The target is an NAD(P)-dependent oxidoreductase, possibly a single domain of it, from Candidatus Bathyarchaeota archaeon: MTKLGILGLGKMGSAFALNLLLKGHEVHVYNRSKERLRELVAKGAIAHPSPYELGKSVDVVVTSLTDQDVVEIIVMGKDGALHGMKRGALWIEMSTIDPDASHQASKQRSQGSIGLMPQS

The starting binder is an antibody Fv: VH: EVQLVESGAEVKKPGASVKVSCKASGYTDDYSPLHWVRQAPGQRLEWMGWIIRKKGRAKYSQKFQDRVTITRDTSASTAYMELSSLRSEDTAIYYCARRLESDEDSSERPFEGGLGYWGQGTLVTVSS VL: QSALTQPASVSGSPGQSITISCTGTSSDVEDLDNVSWFQQHPGKAPKLMLYDASIRPSGVSSRFSGSKSGNTASLTISGLQAEDEADYYCSSTVDYFIYVFGGGTKLTVL

Predicted complex (target, then binder):
Amino acid sequence: MTKLGILGLGKMGSAFALNLLLKGHEVHVYNRSKERLRELVAKGAIAHPSPYELGKSVDVVVTSLTDQDVVEIIVMGKDGALHGMKRGALWIEMSTIDPDASHQASKQRSQGSIGLMPQS
Amino acid sequence: EVQLVESGAEVKKPGASVKVSCKASGYTDDYSPLHWVRQAPGQRLEWMGWIIRKKGRAKYSQKFQDRVTITRDTSASTAYMELSSLRSEDTAIYYCARRLESDEDSSERPFEGGLGYWGQGTLVTVSS
Amino acid sequence: QSALTQPASVSGSPGQSITISCTGTSSDVEDLDNVSWFQQHPGKAPKLMLYDASIRPSGVSSRFSGSKSGNTASLTISGLQAEDEADYYCSSTVDYFIYVFGGGTKLTVL
Repeated sequence: MTKLGILGLGKMGSAFALNLLLKGHEVHVYNRSKERLRELVAKGAIAHPSPYELGKSVDVVVTSLTDQDVVEIIVMGKDGALHGMKRGALWIEMSTIDPDASHQASKQRSQGSIGLMPQS
Repeated sequence: EVQLVESGAEVKKPGASVKVSCKASGYTDDYSPLHWVRQAPGQRLEWMGWIIRKKGRAKYSQKFQDRVTITRDTSASTAYMELSSLRSEDTAIYYCARRLESDEDSSERPFEGGLGYWGQGTLVTVSS
Repeated sequence: QSALTQPASVSGSPGQSITISCTGTSSDVEDLDNVSWFQQHPGKAPKLMLYDASIRPSGVSSRFSGSKSGNTASLTISGLQAEDEADYYCSSTVDYFIYVFGGGTKLTVL
């Protein structure tokens, strides 16, 4: 069973994590605000103290943050998820791009960039 | 060991600009933000903004965004903070700072660790 | 109003324990799990004493400890010594890598 990691628990990230939990997936989470982490842990998520530790524990890392520079730091930095991730793990970068997202929700899910963790 | 060394003290007149430098050495994470923080005499520390040296992208405090520009020189491992349209209340010590780096051998690598590395501070005096 | 509130001053005698509080006044800082504490002697840069509410960096004495409860974080200094006389600031993040600082607390050792 694929282990899923969610970096960032704003509205979209929290909703995504909760939906995956309700469907019975193993969901791992990280967020700056620990209150948001505790809420999802109460619903069955597994919290991690850093993006690096989350990356070590999952097969897929999904980033759901509003600031692309922050995404780069938490993925690419020394303590970022990239450096914890296993060979063959996937990174899916999700973004809120569409100004009319509520109007287009049925046509487009959250749009994301897909990055593959290369064999090293 | 991580070291942050700032440029020397400056005396400026109102309306001028000042550019403070921060040369960094001994750290390995080019994505970790370098922060600028100031402290007026007898006042609290104030966060001004940060820069990611790898990308040269900066973020600014709402208070300072109209007057501050943070840049870097990729060849010199140096960041700069320039504050324009100086006022007497801009008299302060200006620090560069960054978060602790975790040990790669550590079994636990925290994120958002405290600002553990500080420059010595640059006194900027604004007087007529 | 500041997002983080500290008492203006505290005092204690050598050997006593003292506690400095830091209270969050907005939702962005209410959980205070990422609070840092800084010691600042006159004319010196701040020194990080604690981060993530309770974690001591390498080289910081175990006399310094931290905790949080609700919207208040606390720095406790046990076995108070003369060199502990300094200004103490708490800080937290309001978003990733965006810091706010408390107003500072002057500790006097009598």

Binder residues carry HC or LC for heavy or light chain, numbered sequentially along each; all others belong to the target. The site centers on a helix bearing Val70, Ile73 and Ile74, bordered by Asp67, Asp69 and Glu72, the Lys78–Asp79 loop, the Pro49–Glu53 stretch and a basic patch around Arg32.

All structures, and all verdicts on whether binding rises, falls or holds, are computed rather than measured. Each mutant is built on and compared with the template, the best design so far.

## Mutant 1

From what the model says, HC P33F likely diminishes binding sharply. HC Pro33, in CDR-H1, rests against Ile73, whereas the mutant cannot be placed reliably. A phenyl ring may be too bulky here, or the loop may need proline's rigidity.

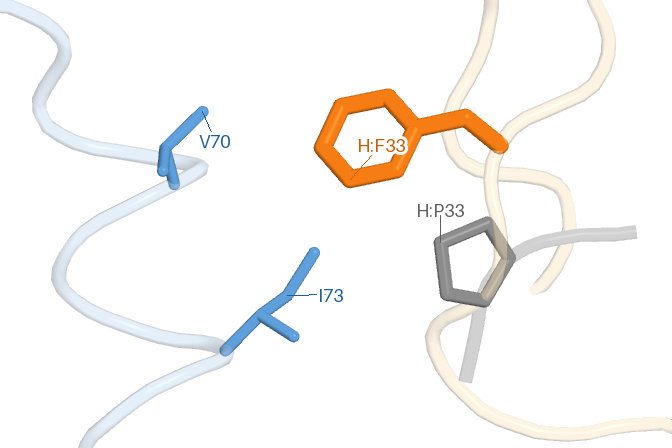
HC P33F near Val70 and Ile73, with the old side chain gray, the new orange and target residues blue. Only one of the repeated predictions is pictured each time, with dashes for its possible hydrogen bonds; only those that persist from model to model count as bonds in the text.

## Mutant 2

For HC P33K + HC S107T + LC D95M, the computed call is strongly unfavorable. HC Ser107 and LC Asp95 only graze the target, and the mutant's placement is uncertain. Losing the proline beside Ile73 is again a suspect, though not isolated here.

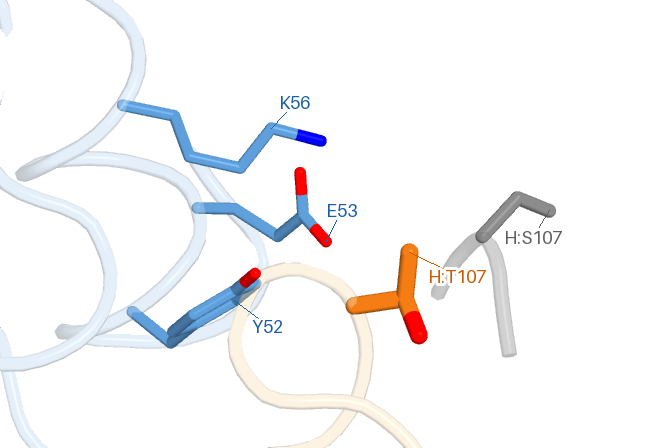
HC S107T, overlaid on the template's pose, near Tyr52, Glu53 and Lys56.

## Mutant 3

HC T28D + HC R53L + HC R99L + HC S107E gives a predicted affinity that is compromised. HC Asp28 gains a salt bridge to Lys78, but HC Glu101 loses its own, and leucine cannot keep the HC Arg99 bridge to Asp79. The other two new residues make no lasting contact. The trade around this loop may be a net loss.

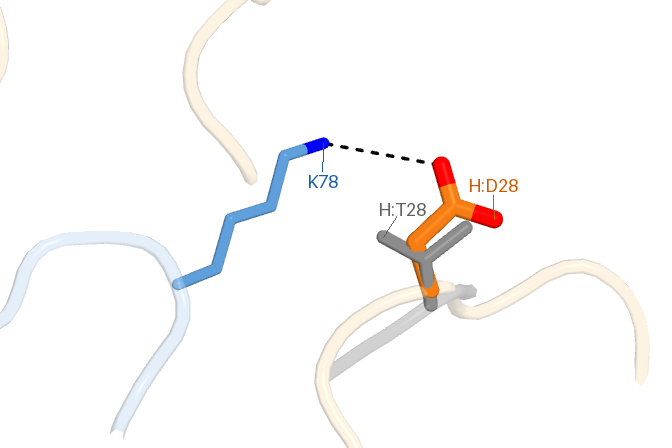
HC T28D beside Lys78.

## Mutant 4

HC Y31F + LC D33E + LC D95N + LC F97W is expected to make a far looser binder. In the template, HC Tyr31 covers Met76 and Gly77, LC Asp33 pairs with Arg38, and LC Phe97 meets Val70 and Ile73. The substitutions look conservative, yet no dependable complex emerges to show which matters.

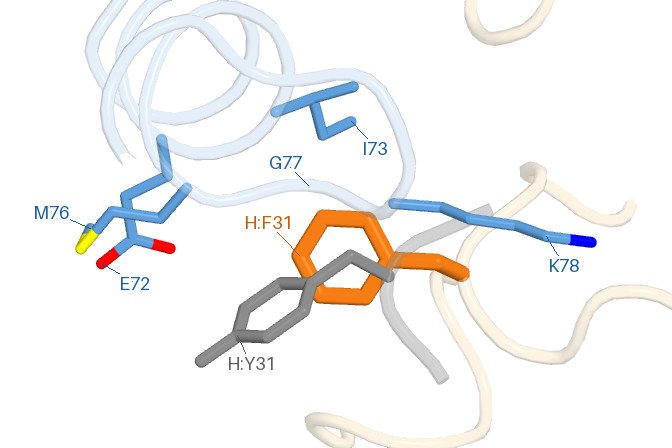
HC Y31F near Glu72, Ile73, Met76, Gly77 and Lys78.

## Mutant 5

The model suggests that LC E30G has little effect on binding. Neither residue holds a contact from this CDR-L1 position. Neighboring LC Asp31 loses hydrogen bonds to Ser33, Lys34 and Glu35, so these seem dispensable. The template stays.

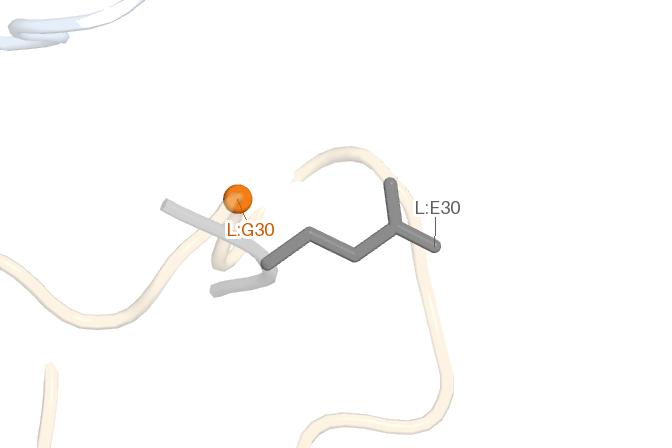
LC E30G, with no target residue close enough to draw.

## Mutant 6

For HC E104S, the computed call is neutral. The CDR-H3 glutamate leans on Lys78 and the shorter serine does not, perhaps cheaply because other residues still hold that lysine. The substitution is not kept.

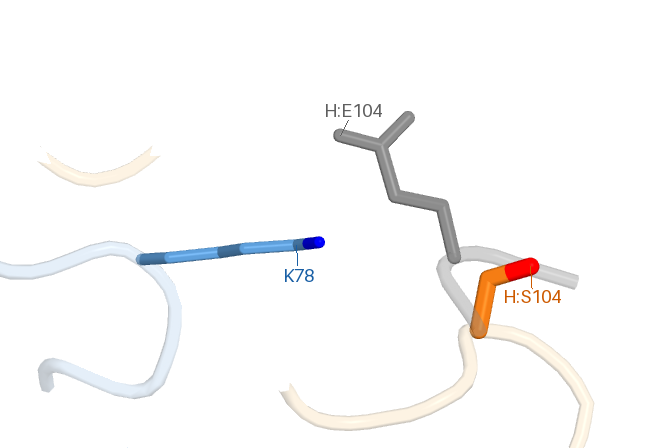
HC E104S beside Lys78.

## Mutant 7

HC S102N + HC S107R + HC P110R + LC N34H gives a predicted affinity that is improved, making this the template. HC Asn102 keeps the hydrogen bond to Asp79 and adds packing there. LC His34 lies against Arg32 and bonds to its backbone, where asparagine hardly reached. HC Arg107 only brushes Glu53.

The added packing may outweigh placing HC Arg110 near like-charged Lys34 and losing the LC Asp33–Arg38 bridge, but no single substitution can be credited.

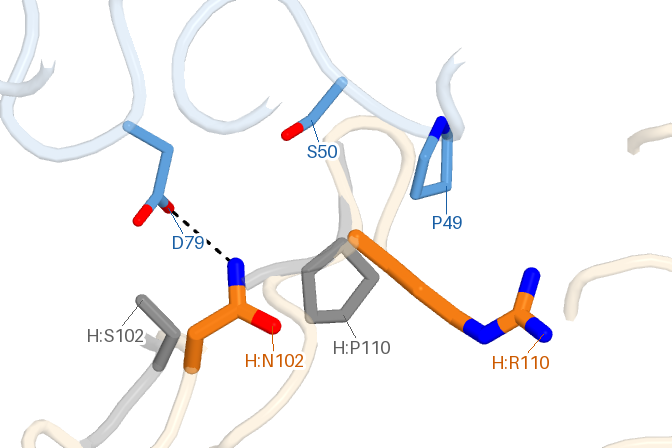
HC S102N + HC P110R near Pro49, Ser50 and Asp79.

## Mutant 8

HC E108I is expected to make the binder neither tighter nor looser. Glutamate touches Pro49 and isoleucine touches Glu53 instead, apparently an even exchange. The template stands.

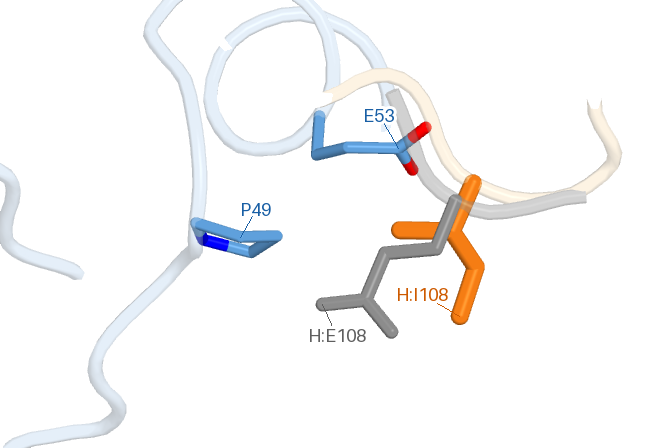
HC E108I near Pro49 and Glu53.

## Mutant 9

According to the model, HC Y31V + HC I52V + HC R109S + LC F97N likely diminishes binding greatly. All four side chains shrink, and no trustworthy pose remains. That plausibly strips cover from Ile73 and Met76, while serine cannot replace the HC Arg109 salt bridge to Asp79.

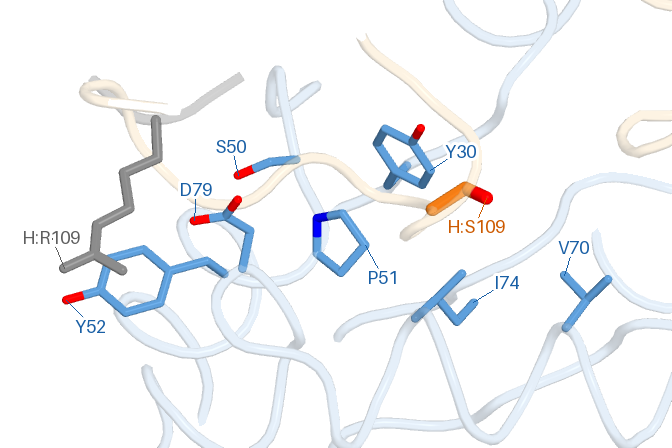
HC R109S, overlaid on the template's pose, near Ser50, Pro51, Tyr52 and Asp79.

## Mutant 10

For HC D29L + HC Y31L + HC R110F + HC E112P, the computed call is strongly unfavorable. HC Asp29 and HC Tyr31 normally grip the Met76–Lys78 stretch, and leucine has no polar group to bond with the Lys78 backbone. Proline could also distort CDR-H3, but the pose is too uncertain to tell.

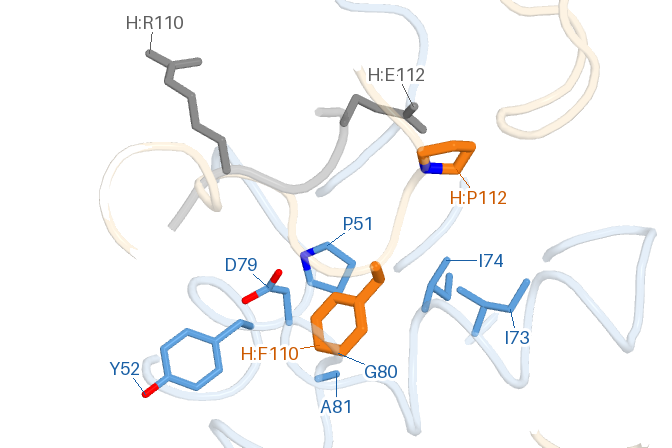
HC R110F + HC E112P, overlaid on the template's pose, near Pro51, Tyr52, Ile73, Ile74 and Asp79.

## Mutant 11

HC R109I + HC F111V + HC E112I gives a predicted affinity that is reduced. HC Ile109 still meets Tyr52 but forfeits arginine's bonds to Asp79 and the Lys78 backbone. HC Val111 keeps Pro51 and Ile74 but leaves Ile73. New packing between HC Ile112 and Arg32 apparently does not compensate.

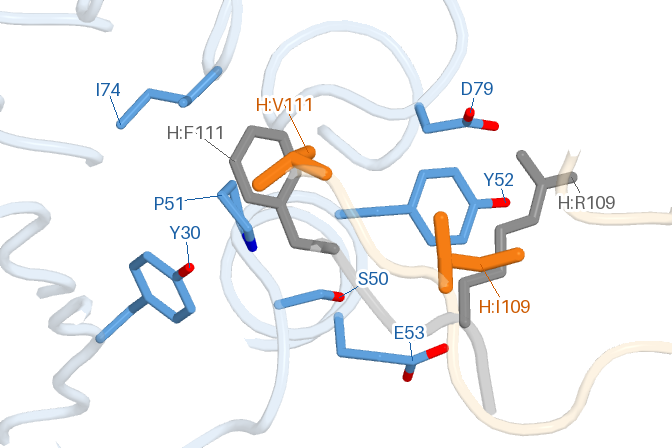
HC R109I + HC F111V near Pro51, Tyr52, Ile74 and Asp79.

## Mutant 12

HC Y31P + HC F111P + LC D33L is expected to make a much looser binder. HC Pro31 gives up tyrosine's coverage of Glu72 and Met76, and nearby HC Asp29 loses its bond to Lys78. HC Pro111 lets go of Ile73, and LC Leu33 drops a bond to the Lys34 backbone. A loosened CDR-H1 may be part of the cost.

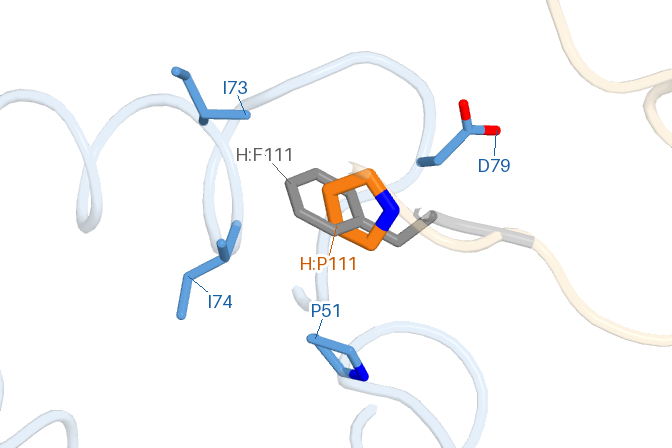
HC F111P, with the template overlaid on the new pose, near Pro51, Ile73, Ile74 and Asp79.

## Mutant 13

From what the model says, HC G113K likely enhances binding, and it becomes the template. Neither residue steadily touches the target. However, HC Phe111 gains a backbone hydrogen bond with Pro49 and HC Glu108 reaches Glu53, while HC Arg99 loses Asp79. Replacing a flexible glycine may help set the shape of CDR-H3.

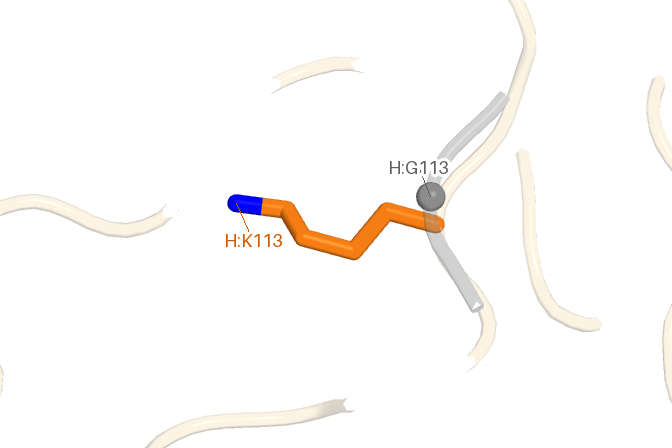
HC G113K, with no target residue close enough to draw.

## Mutant 14

For LC F97D, the computed call is unfavorable. The CDR-L3 ring sits against Ile73, while aspartate scarcely reaches it or Val70. A short, charged side chain probably suits this hydrophobic surface poorly.

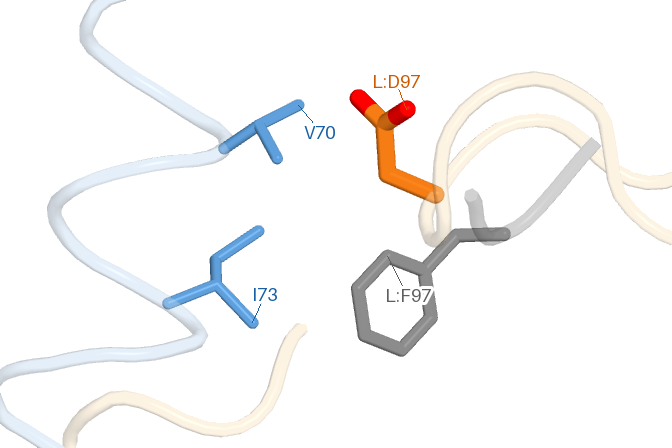
LC F97D near Val70 and Ile73.

## Mutant 15

LC Y96S gives a predicted affinity that is weakened. The tyrosine spans Tyr30, Arg32, Leu65 and Val70 and bonds to the Arg32 backbone. Serine offers only a hydrogen bond to Asp67, seemingly a poor return for that buried surface.

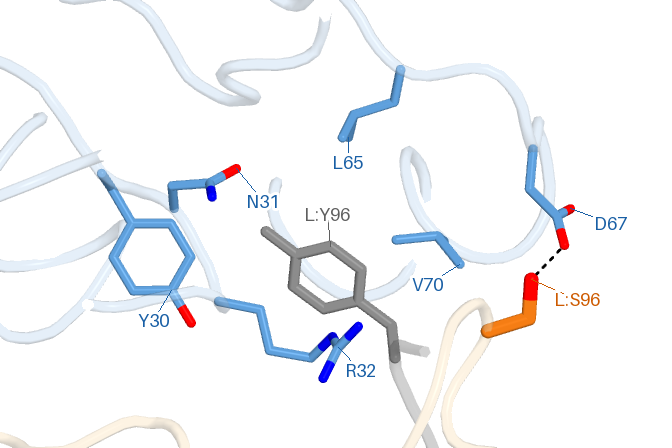
LC Y96S among Tyr30, Asn31, Arg32, Leu65, Asp67 and Val70.

## Mutant 16

HC I52M + HC R107K + HC F111Y is expected to make a tighter binder, and it becomes the template. HC Met52, in CDR-H2, keeps Ile73 and trades Asp69 for Glu72. HC Tyr111 retains phenylalanine's contacts and adds Asp79, while HC Lys107 stays peripheral. HC Trp50 now meets Ile73, and HC Arg99 regains Asp79. Fuller packing may explain the gain, though the three substitutions are not separated.

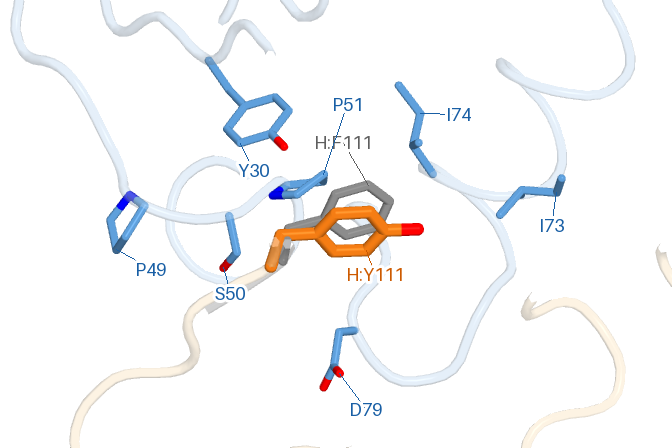
HC F111Y near Tyr30, Pro49, Ser50, Pro51, Ile74 and Asp79.

## Mutant 17

The model suggests that LC T93R diminishes binding. Threonine hydrogen-bonds to Arg32 through both backbone and side chain, whereas arginine makes only glancing contact. LC His34 also slips off Arg32, and LC Tyr96 loses its bond to Asn31. Bulk and like charge are plausible causes.

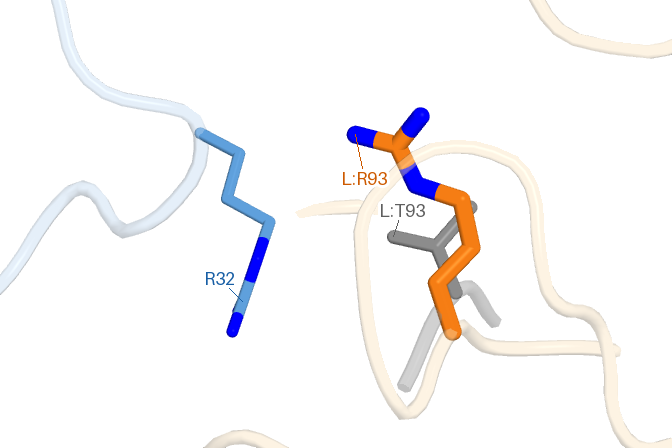
LC T93R beside Arg32.

## What the target wants

The best design is mutant 16, predicted to bind far better than the start: VH: EVQLVESGAEVKKPGASVKVSCKASGYTDDYSPLHWVRQAPGQRLEWMGWIMRKKGRAKYSQKFQDRVTITRDTSASTAYMELSSLRSEDTAIYYCARRLENDEDSKERRYEKGLGYWGQGTLVTVSS VL: QSALTQPASVSGSPGQSITISCTGTSSDVEDLDHVSWFQQHPGKAPKLMLYDASIRPSGVSSRFSGSKSGNTASLTISGLQAEDEADYYCSSTVDYFIYVFGGGTKLTVL

It carries HC I52M + HC S102N + HC S107K + HC P110R + HC F111Y + HC G113K + LC N34H.

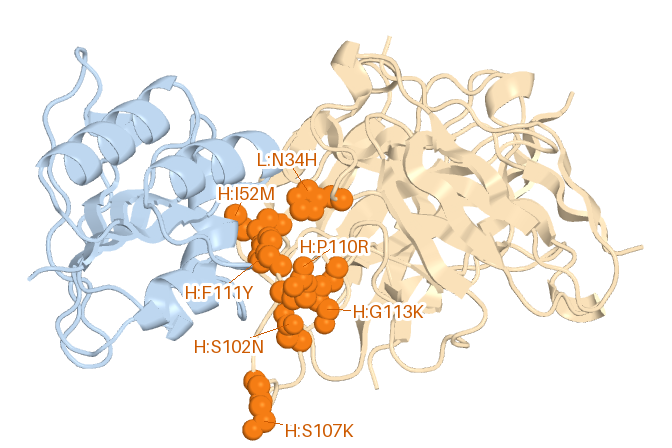
The final complex, with the target pale blue, the binder pale orange and side chains that differ from the start as orange spheres.

The predictions favor nonpolar cover for the central helix: compact HC Pro33, methionine at HC 52, and aromatics at LC 96, LC 97 and HC 111. They also favor keeping HC Tyr31 over Met76, although it is only ever replaced alongside other residues.

Around this core, the modelled interface matches charges. HC Lys55, HC Arg57 and HC Lys59 meet the acidic edge, HC Arg99 and HC Arg109 pair with Asp79, and HC Asp29 and HC Glu101 hold Lys78. Arg32 is served by uncharged hydrogen-bonding partners, LC Thr93 and LC His34. Behind the interface, lysine is favored over glycine at HC 113, while LC 30, HC 104 and HC 108 tolerate the substitutions tried.

The predictions argue against bulk at HC 33, arginine at LC 93, and swapping the central aromatics for small or charged residues.